# Mutating a minibinder against a Planctomycetia phage protein

The target is a phage protein from Planctomycetia: MSHKFPKITILAAALVLGTPLLPWNADPCETQAQYLHLTAEQMQAALLCPTDESKMFVTDCYELVARGVVPEALVLSSFNYAYQKPKNRWVYFQESLKRRCEKMGIDLAAERKKLH

The starting minibinder is: SAARRFRRLLRVVRRALGGDPEIEAIIRKHMRKVRAAGGEATEETIENFYLDLRVEVREVLQKKGEDFDEIWRELERKFERVEEGGEEDEEEED

Co-folded model of the target and the binder:
């Protein structure tokens, strides 16, 4: 899944062939409306994270995914579930991810504690 | 079956918390969503219903100064007992 596009950033990058596939500007205002593969900051914004702790929770989840501790699919499923809620999205995200991890034998709180 | 487990979950939740009008409204809201989504309860349906209730009931109980953790833990014990021991609805359906 993640092949690490060869560093070709998006730099206008249309440059070239190396450009994978630009989501180029056929529709500039809407090009990035998708929430797939969000950065941690984008996810924090989409979840309406109200506090530094809620933002840190999301950042920790991304780090745990990068370390292979938490499957990315669980984070994405929890986000999709929470994004549908009209308010308190970050709370639904946290509870859903904790529960999905628990079902797979992952103690999310303990793993987060190891990061700090 | 998932439908049977969903009915048990509803029964446990309503017996424990349904006396509060705000919580009953939360239960009814999510019941309507489950029914509108096709009517068939699946394991994911039950899980989403549980999560929705847990989050929203916590907000109500905390606003009222109640001990959500203790109340919710007792509800979970009741639900686990139903899941582990009897699991059949026949005692109540007959």
């Amino acid at each position: 899944m993640s092949h690490k596009f060869p560093k070709i950033t998006i730099l206008a990058a249309a440059l070239v062939l190396g450009t994978p596939l630009l989501p180029w500007n056929a529709d500039p205002c809407e090009t990035q409306a998708q929430y797939l593969h969000l950065t941690a900051e984008q996810m924090q914004a989409a979840l309406l994270c109200p506090t530094d702790e809620s933002k840190m929770f999301v950042t920790d989840c991304y780090e745990l995914v990068a370390r292979g501790v938490v499957p990315e699919a669980l984070v994405l499923s929890s986000f999709n579930y929470a994004y549908q809620k009209p308010k308190n999205r970050w709370v639904y995200f946290q509870e859903s991810l904790k529960r999905r991890c628990e079902k797979m034998g992952i103690d999310l709180a303990a793993e987060r504690k190891k990061l700090h | 079956s998932a439908a049977r487990r969903f009915r048990r979950l509803l029964r446990v939740v309503r017996r424990a918390l349904g006396g509060d009008p705000e919580i009953e409204a939360i239960i009814r809201k999510h019941m309507r969503k489950v029914r509108a989504a096709g009517g068939e309860a699946t394991e994911e349906t039950i899980e989403n219903f549980y999560l929705d209730l847990r989050v929203e009931v916590r907000e109500v109980l905390q606003k009222k100064g109640e001990d959500f953790d203790e109340i919710w833990r007792e509800l979970e014990r009741k639900f686990e007992r139903v899941e582990e021991g009897g699991e059949e609805d026949e005692e109540e359906e007959d």

All structures and binding outcomes here are model predictions, so experiments might show something different.

## Helix 3 and target Y81, Y92 and E95

Problem 1. Characterise the binding outcome of E56→P, in the binder's helix 3.

Solution. Binding is predicted to be impaired, so the starting design remains the running best. E56 hydrogen-bonds to target Y92, which proline only grazes. Proline also lacks the backbone NH that a helix relies on, so it may disturb helix 3.

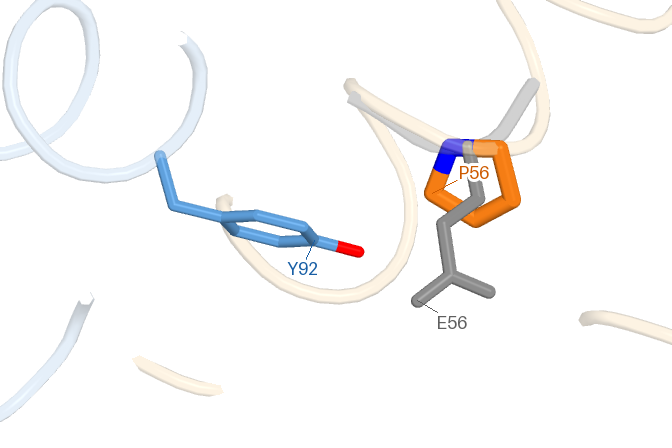
E56→P beside target Y92, with the old side chain gray, the new one orange and the target blue. Here and below, any dashes link polar atoms that lie close in one sampled model; the description keeps to bonds found in a majority of the models.

Problem 2. Predict the direction in which E47→P + N48→L + D52→P, all in helix 3, shifts affinity.

Solution. Downward; predicted affinity drops sharply, and the set is discarded. E47 forms salt bridges with target R99 and K103, N48 rests against target Y81, and D52 bonds to target Y81 and K85. The variant cannot be placed reliably, so its contacts are unknown. Two prolines plausibly distort the binding helix, though no mutation is isolated.

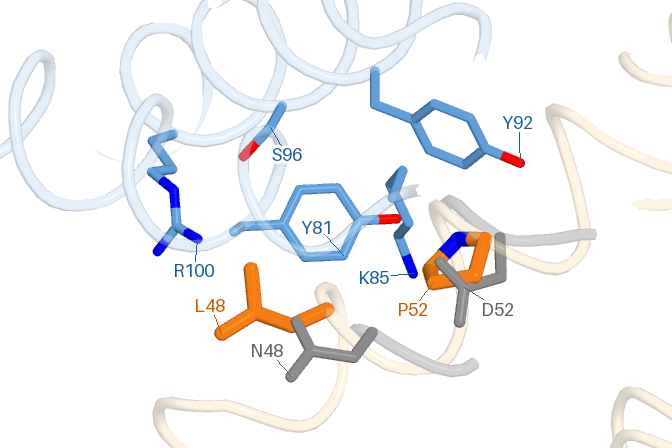
D52→P and N48→L laid onto the earlier pose, near target Y81, K85 and R100.

Problem 3. Is the I27→V + G39→D + R54→F version a better binder than the running best?

Solution. Yes, it is predicted to be better, and all three mutations carry forward. Binder positions 27 (helix 2) and 39 (a loop) make no lasting target contact before or after. In helix 3, R54 pairs with target E95 but sits near the like-charged target K98; F54 lies against E95 instead. The binder shifts, its R58 settles against E95, and its E56 loses the bond to target Y92. Relief of charge repulsion may contribute, but the credit cannot be divided.

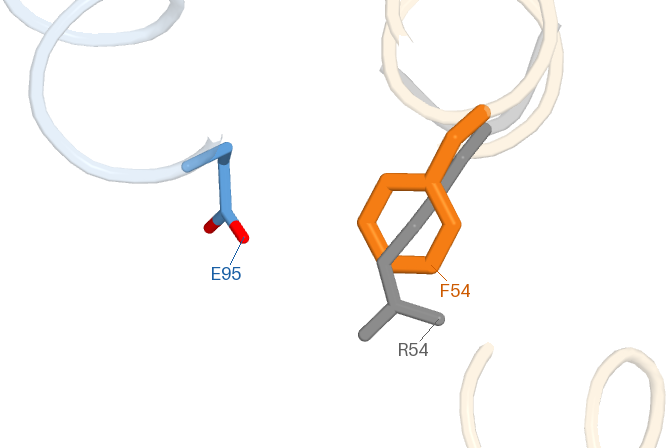
R54→F beside target E95, with the old binder laid onto the new pose.

Problem 4. Up, down, or flat: binding after E44→L + R58→E in helix 3?

Solution. Down, in the prediction, and neither mutation is kept. Position 44 has no steady partner in either design. R58 lies against target E95 and forms a salt bridge with it, whereas E58 only brushes target V91 in a shifted pose. Putting a negative charge near E95 is a likely cost.

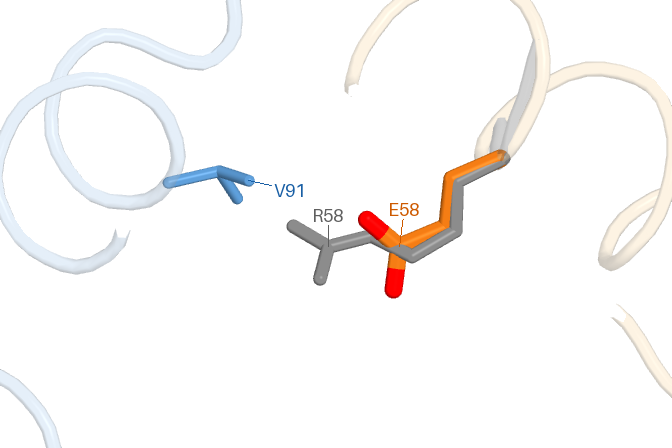
R58→E near target V91, with the old binder laid onto the new pose.

## Around target S96, R99 and K103

Problem 5. Is binding preserved, improved, or reduced following E40→M + E47→D + Y50→F?

Solution. Predicted binding is greatly reduced, and the running best stands. Loop position 40 has no steady contact either way. As the pose changes, the shorter D47 keeps the salt bridge to target K103 but loses target R99. The ring at position 50 also leaves R99, moving to target F5. Losing hold of R99 may explain the drop, without showing which mutation causes it.

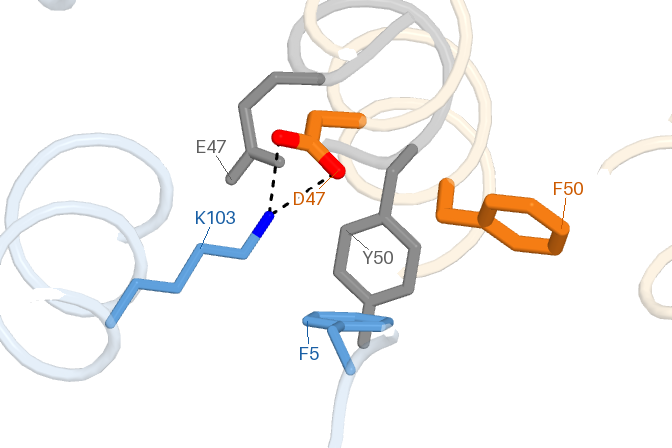
E47→D and Y50→F with target F5 and K103, the old binder laid onto the new pose.

Problem 6. Characterise the binding outcome of L51→T in helix 3.

Solution. Predicted binding is greatly improved, and T51 joins the running best. Leucine touches target Y81, S96 and R99; threonine touches Y81, E95 and S96. The binder repositions, bringing its E47 against target K103. This mutation comes alone, so it earns the credit. A reasonable inference is that a compact, partly polar side chain seats the helix better on this rather polar surface.

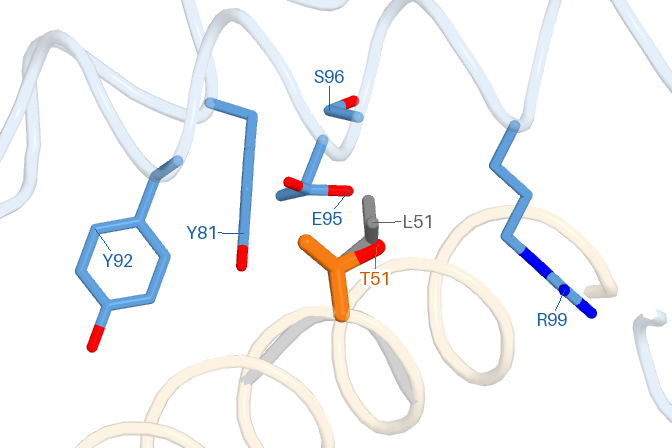
L51→T among target Y81, E95, S96 and R99, with the old binder laid onto the new pose.

Problem 7. In which direction does A2→W + E47→F + R58→Y shift affinity?

Solution. Downward; computed affinity falls steeply, and nothing is kept. Position 2, in helix 1, has no steady contact either way. F47 spreads over target S96, R99, R100 and K103 but cannot form glutamate's salt bridges to R99 and K103. Y58 gives up arginine's pairing with target E95. Although binder E59 gains a hydrogen bond to target N88 in the altered pose, the new contacts seem a poor exchange for matched charges.

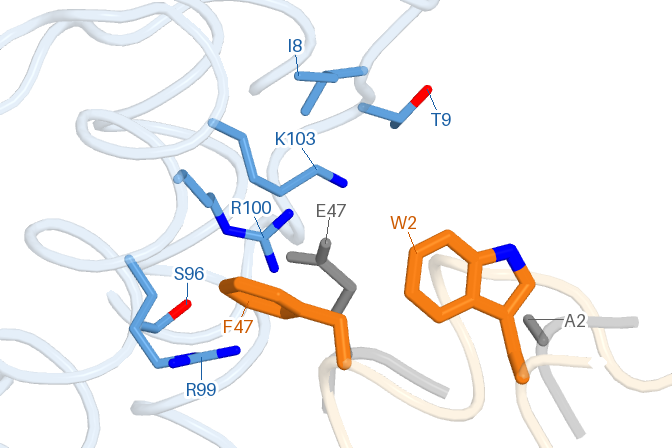
E47→F and A2→W with target I8, T9, S96, R99, R100 and K103.

Problem 8. Does Y50→N + D52→E + F54→W, all in helix 3, make a better binder than the running best?

Solution. No, it is predicted to be poorer and is set aside. N50 scarcely reaches target R99, where tyrosine rested. E52 retains the bonds to target Y81 and K85 but leans on target Y92 instead of Y81, while W54 stays against target E95. The pose moves, breaking the salt bridges from binder E44 to target R100 and from binder E47 to target K103, and parting binder V55 from E95. The cost may be spread along the helix.

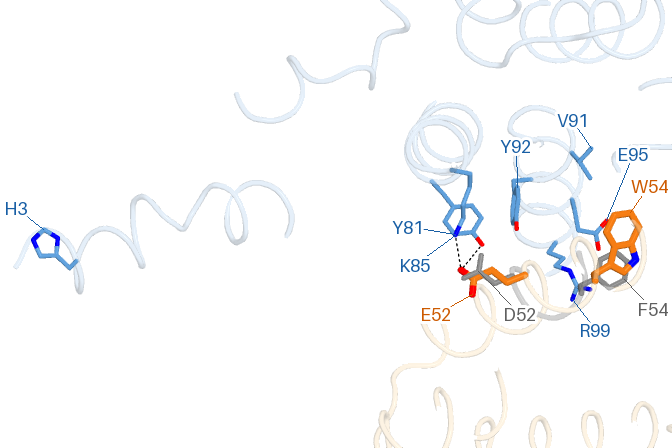
D52→E and F54→W with target Y81, K85, Y92 and E95.

## The surface around target S77, Y81 and R100

Problem 9. Up, down, or flat: binding after E47→D + N48→F in helix 3?

Solution. Up, by prediction, and both mutations carry forward. N48 touches target Y81 and hydrogen-bonds to target R100. In an adjusted pose, F48 covers target S77, S78, Y81, S96 and R100, with a backbone hydrogen bond to Y81. D47 keeps the salt bridges to target R99 and K103 and now also lies against R100. The ring's broad coverage is a plausible source of the gain. Notice that E47→D also appeared in round 5: a losing set does not condemn each member.

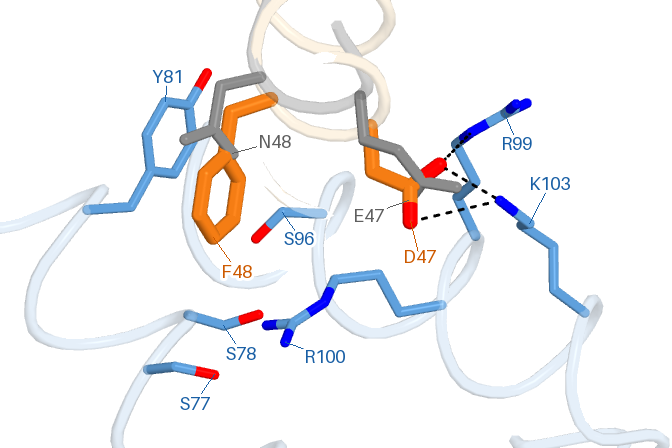
N48→F and E47→D with target S77, S78, Y81, S96, R99, R100 and K103.

Problem 10. Is binding preserved, improved, or reduced following E43→D + T51→S in helix 3?

Solution. Reduced, in the model, so E43 and T51 stay. Each mutation removes one carbon. D43 loses the salt bridge to target K103, and S51 still touches target Y81 and S96 but no longer E95. Either loss could matter, so round 6 should not be read as showing that smaller is always better.

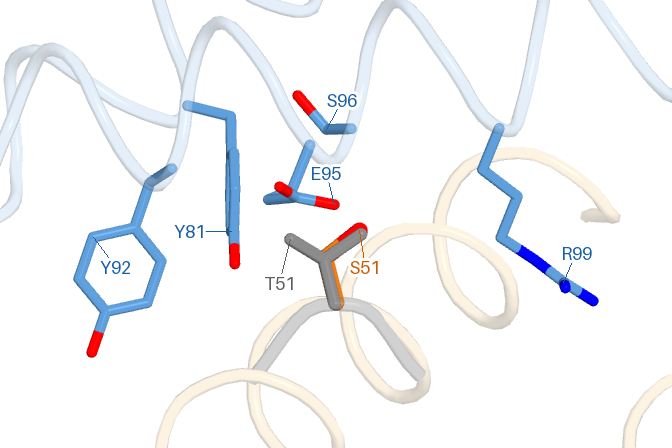
T51→S among target Y81, E95 and S96.

Problem 11. Characterise the binding outcome of F48→I.

Solution. Predicted binding is severely impaired, and F48 stays. Isoleucine merely skims target Y81, leaving the rest of the ring's patch uncovered. Binder E44 also loses its salt bridge to target R100, and binder D47 no longer lies against that arginine. Hydrophobicity alone appears insufficient here; the reach and flat face of the ring probably matter.

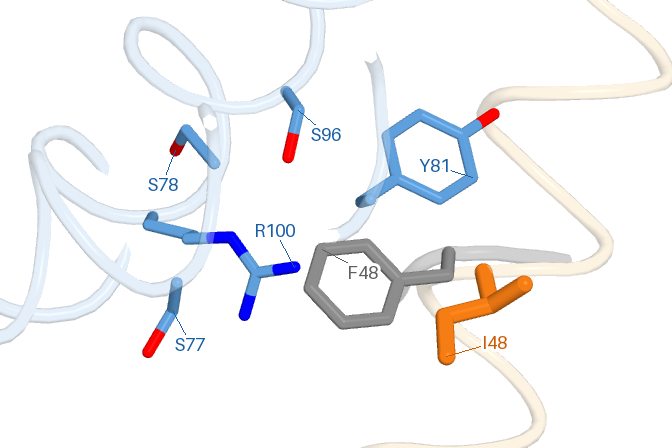
F48→I with target S77, S78, Y81, S96 and R100.

Problem 12. Predict the direction in which E44→Y, early in helix 3, shifts affinity.

Solution. Downward; affinity is expected to drop a long way, and E44 stays. Tyrosine replaces the salt bridge to target R100 with packing against target S77 and R100 and a backbone hydrogen bond to R100. Nearby, binder D47 moves its packing from R100 to target R99, and binder F48 loses its bond to target Y81 and its contact with target S96. The new ring seems both to cost a useful charge and to unsettle its neighbours.

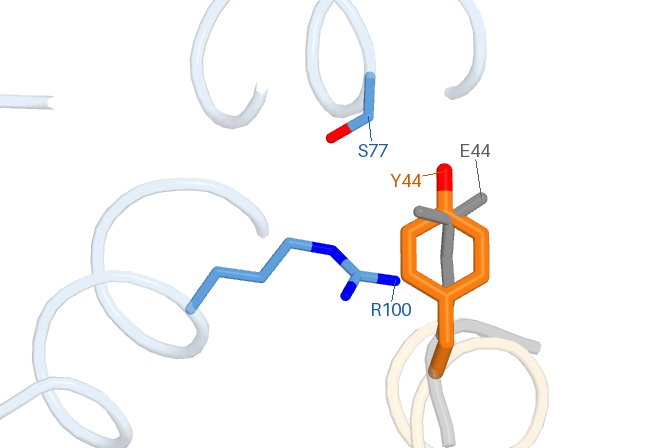
E44→Y beside target S77 and R100.

Problem 13. Is the E43→W + D47→Y + F54→H version a better binder than the running best?

Solution. No, it is modelled as far poorer and is dropped. W43 lies against target K103, and Y47 against target R100 and K103, but the salt bridges these positions made to K103 and R99 are gone. H54 touches target E95, as phenylalanine did. Binder E76 picks up a salt bridge to R99, apparently without making up the loss. As in rounds 7 and 12, this basic patch seems to prefer acids to rings.

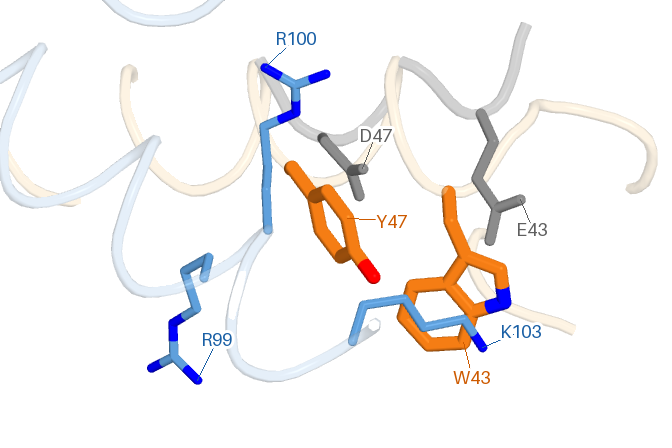
D47→Y and E43→W with target R99, R100 and K103.

## Target K85, N88 and the neighbouring helices

Problem 14. Up, down, or flat: binding after D52→E + R58→K in helix 3?

Solution. Far down, as computed, and neither is kept. E52 retains the salt bridge to target K85 but loses aspartate's hydrogen bond and packing with target Y81. K58 hardly reaches target E95, arginine's salt-bridge partner. Both mutations conserve charge, which suggests that length and shape matter at one or both positions.

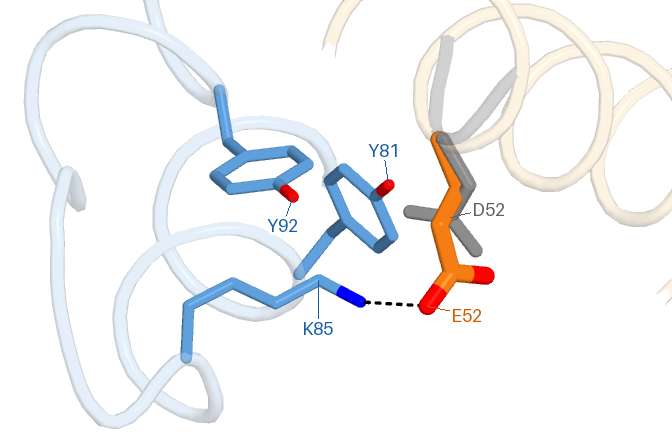
D52→E with target Y81, K85 and Y92.

Problem 15. Is binding preserved, improved, or reduced following E59→G in helix 3?

Solution. Predicted binding is roughly preserved, and the running best keeps E59. Glutamate hydrogen-bonds to N88 in a target loop, while glycine makes no lasting contact. That bond seems to add little, perhaps because water can satisfy both partners about as well.

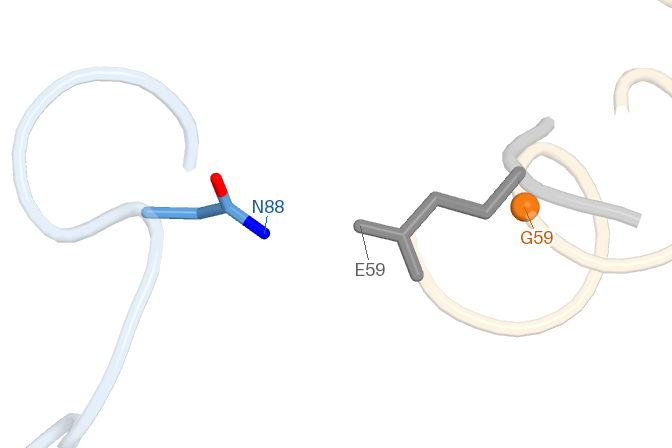
E59→G beside target N88.

Problem 16. Characterise the binding outcome of D52→E + R58→F.

Solution. Modelled binding is strongly impaired, and the pair is discarded. E52 again holds target K85 but lets go of target Y81. F58 exchanges the salt bridge to target E95 for contact with target W90 and V91. The binder shifts, its E44 loses the salt bridge to target R100, and its D47 loses packing against target R100 and K103. The new hydrophobic contact apparently cannot offset these losses.

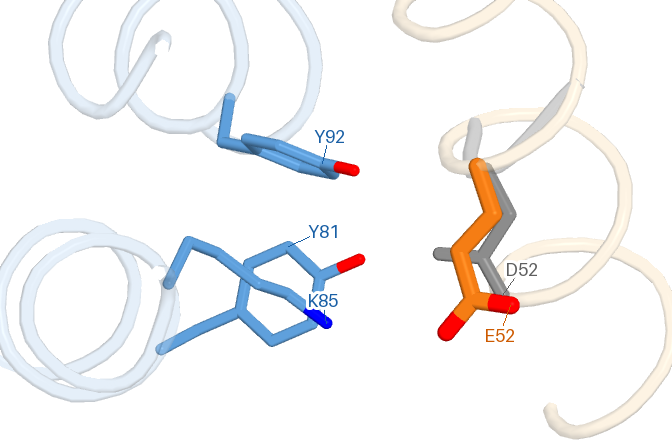
D52→E with target Y81, K85 and Y92, the old binder laid onto the new pose.

Problem 17. In which direction does D52→Y shift affinity?

Solution. Downward; predicted affinity falls heavily, and D52 stays. Aspartate engages target Y81 and K85 together. The tyrosine variant has no dependable placement, so its contacts cannot explain the result. A bulky, neutral ring would forfeit the salt bridge and may not fit.

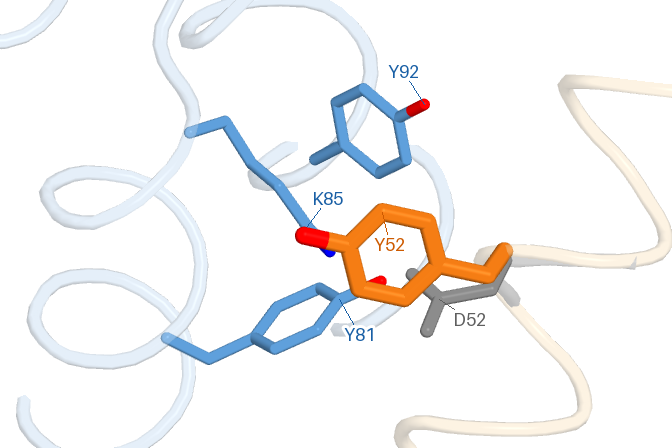
D52→Y laid onto the earlier pose, with target Y81, K85 and Y92.

Problem 18. Does F54→N, in helix 3, make a better binder than the running best?

Solution. No, they are predicted to be about on par, and F54 stays. Asparagine only grazes target E95, where the ring rested, while binder E44 gains a hydrogen bond to target S77. The ring seems dispensable. If position 54 helped in round 3, removing arginine may have mattered more than adding phenylalanine.

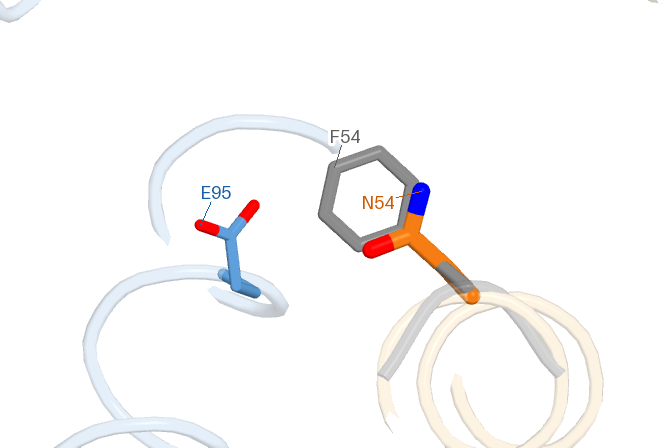
F54→N beside target E95.

## The whole interface

The overall best design comes from round 9: SAARRFRRLLRVVRRALGGDPEIEAIVRKHMRKVRAAGDEATEETIDFFYTDLFVEVREVLQKKGEDFDEIWRELERKFERVEEGGEEDEEEED

It carries I27→V + G39→D + E47→D + N48→F + L51→T + R54→F. It is predicted to bind far better than the start, and its interface is modelled with confidence.

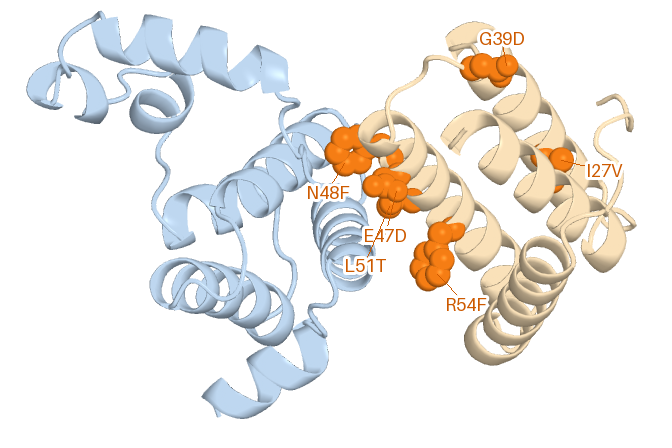
The final complex, with the target pale blue, the binder pale orange and the side chains that differ from the start as orange spheres.

The predictions favor a binder whose helix 3 carries the interface, with a closely fitted centre flanked by matched charges. Acids at binder positions 43, 44 and 47 meet the basic patch of target R99, R100 and K103. At the centre, the preferred residues are phenylalanine at 48, covering the surface around target Y81, a compact threonine at 51, and a short aspartate at 52 that engages target Y81 and K85. Further along, arginine at 58 pairs with target E95. Binder Y50 and V55 add packing, although neither is tested alone, while position 54 tolerates asparagine and 59 tolerates glycine.

The predictions disfavor proline in helix 3, aromatic rings in place of the salt-bridging residues, and isoleucine at 48. Even mutations that conserve charge call for care, since every variant that alters D52 or R58 is predicted to bind less well.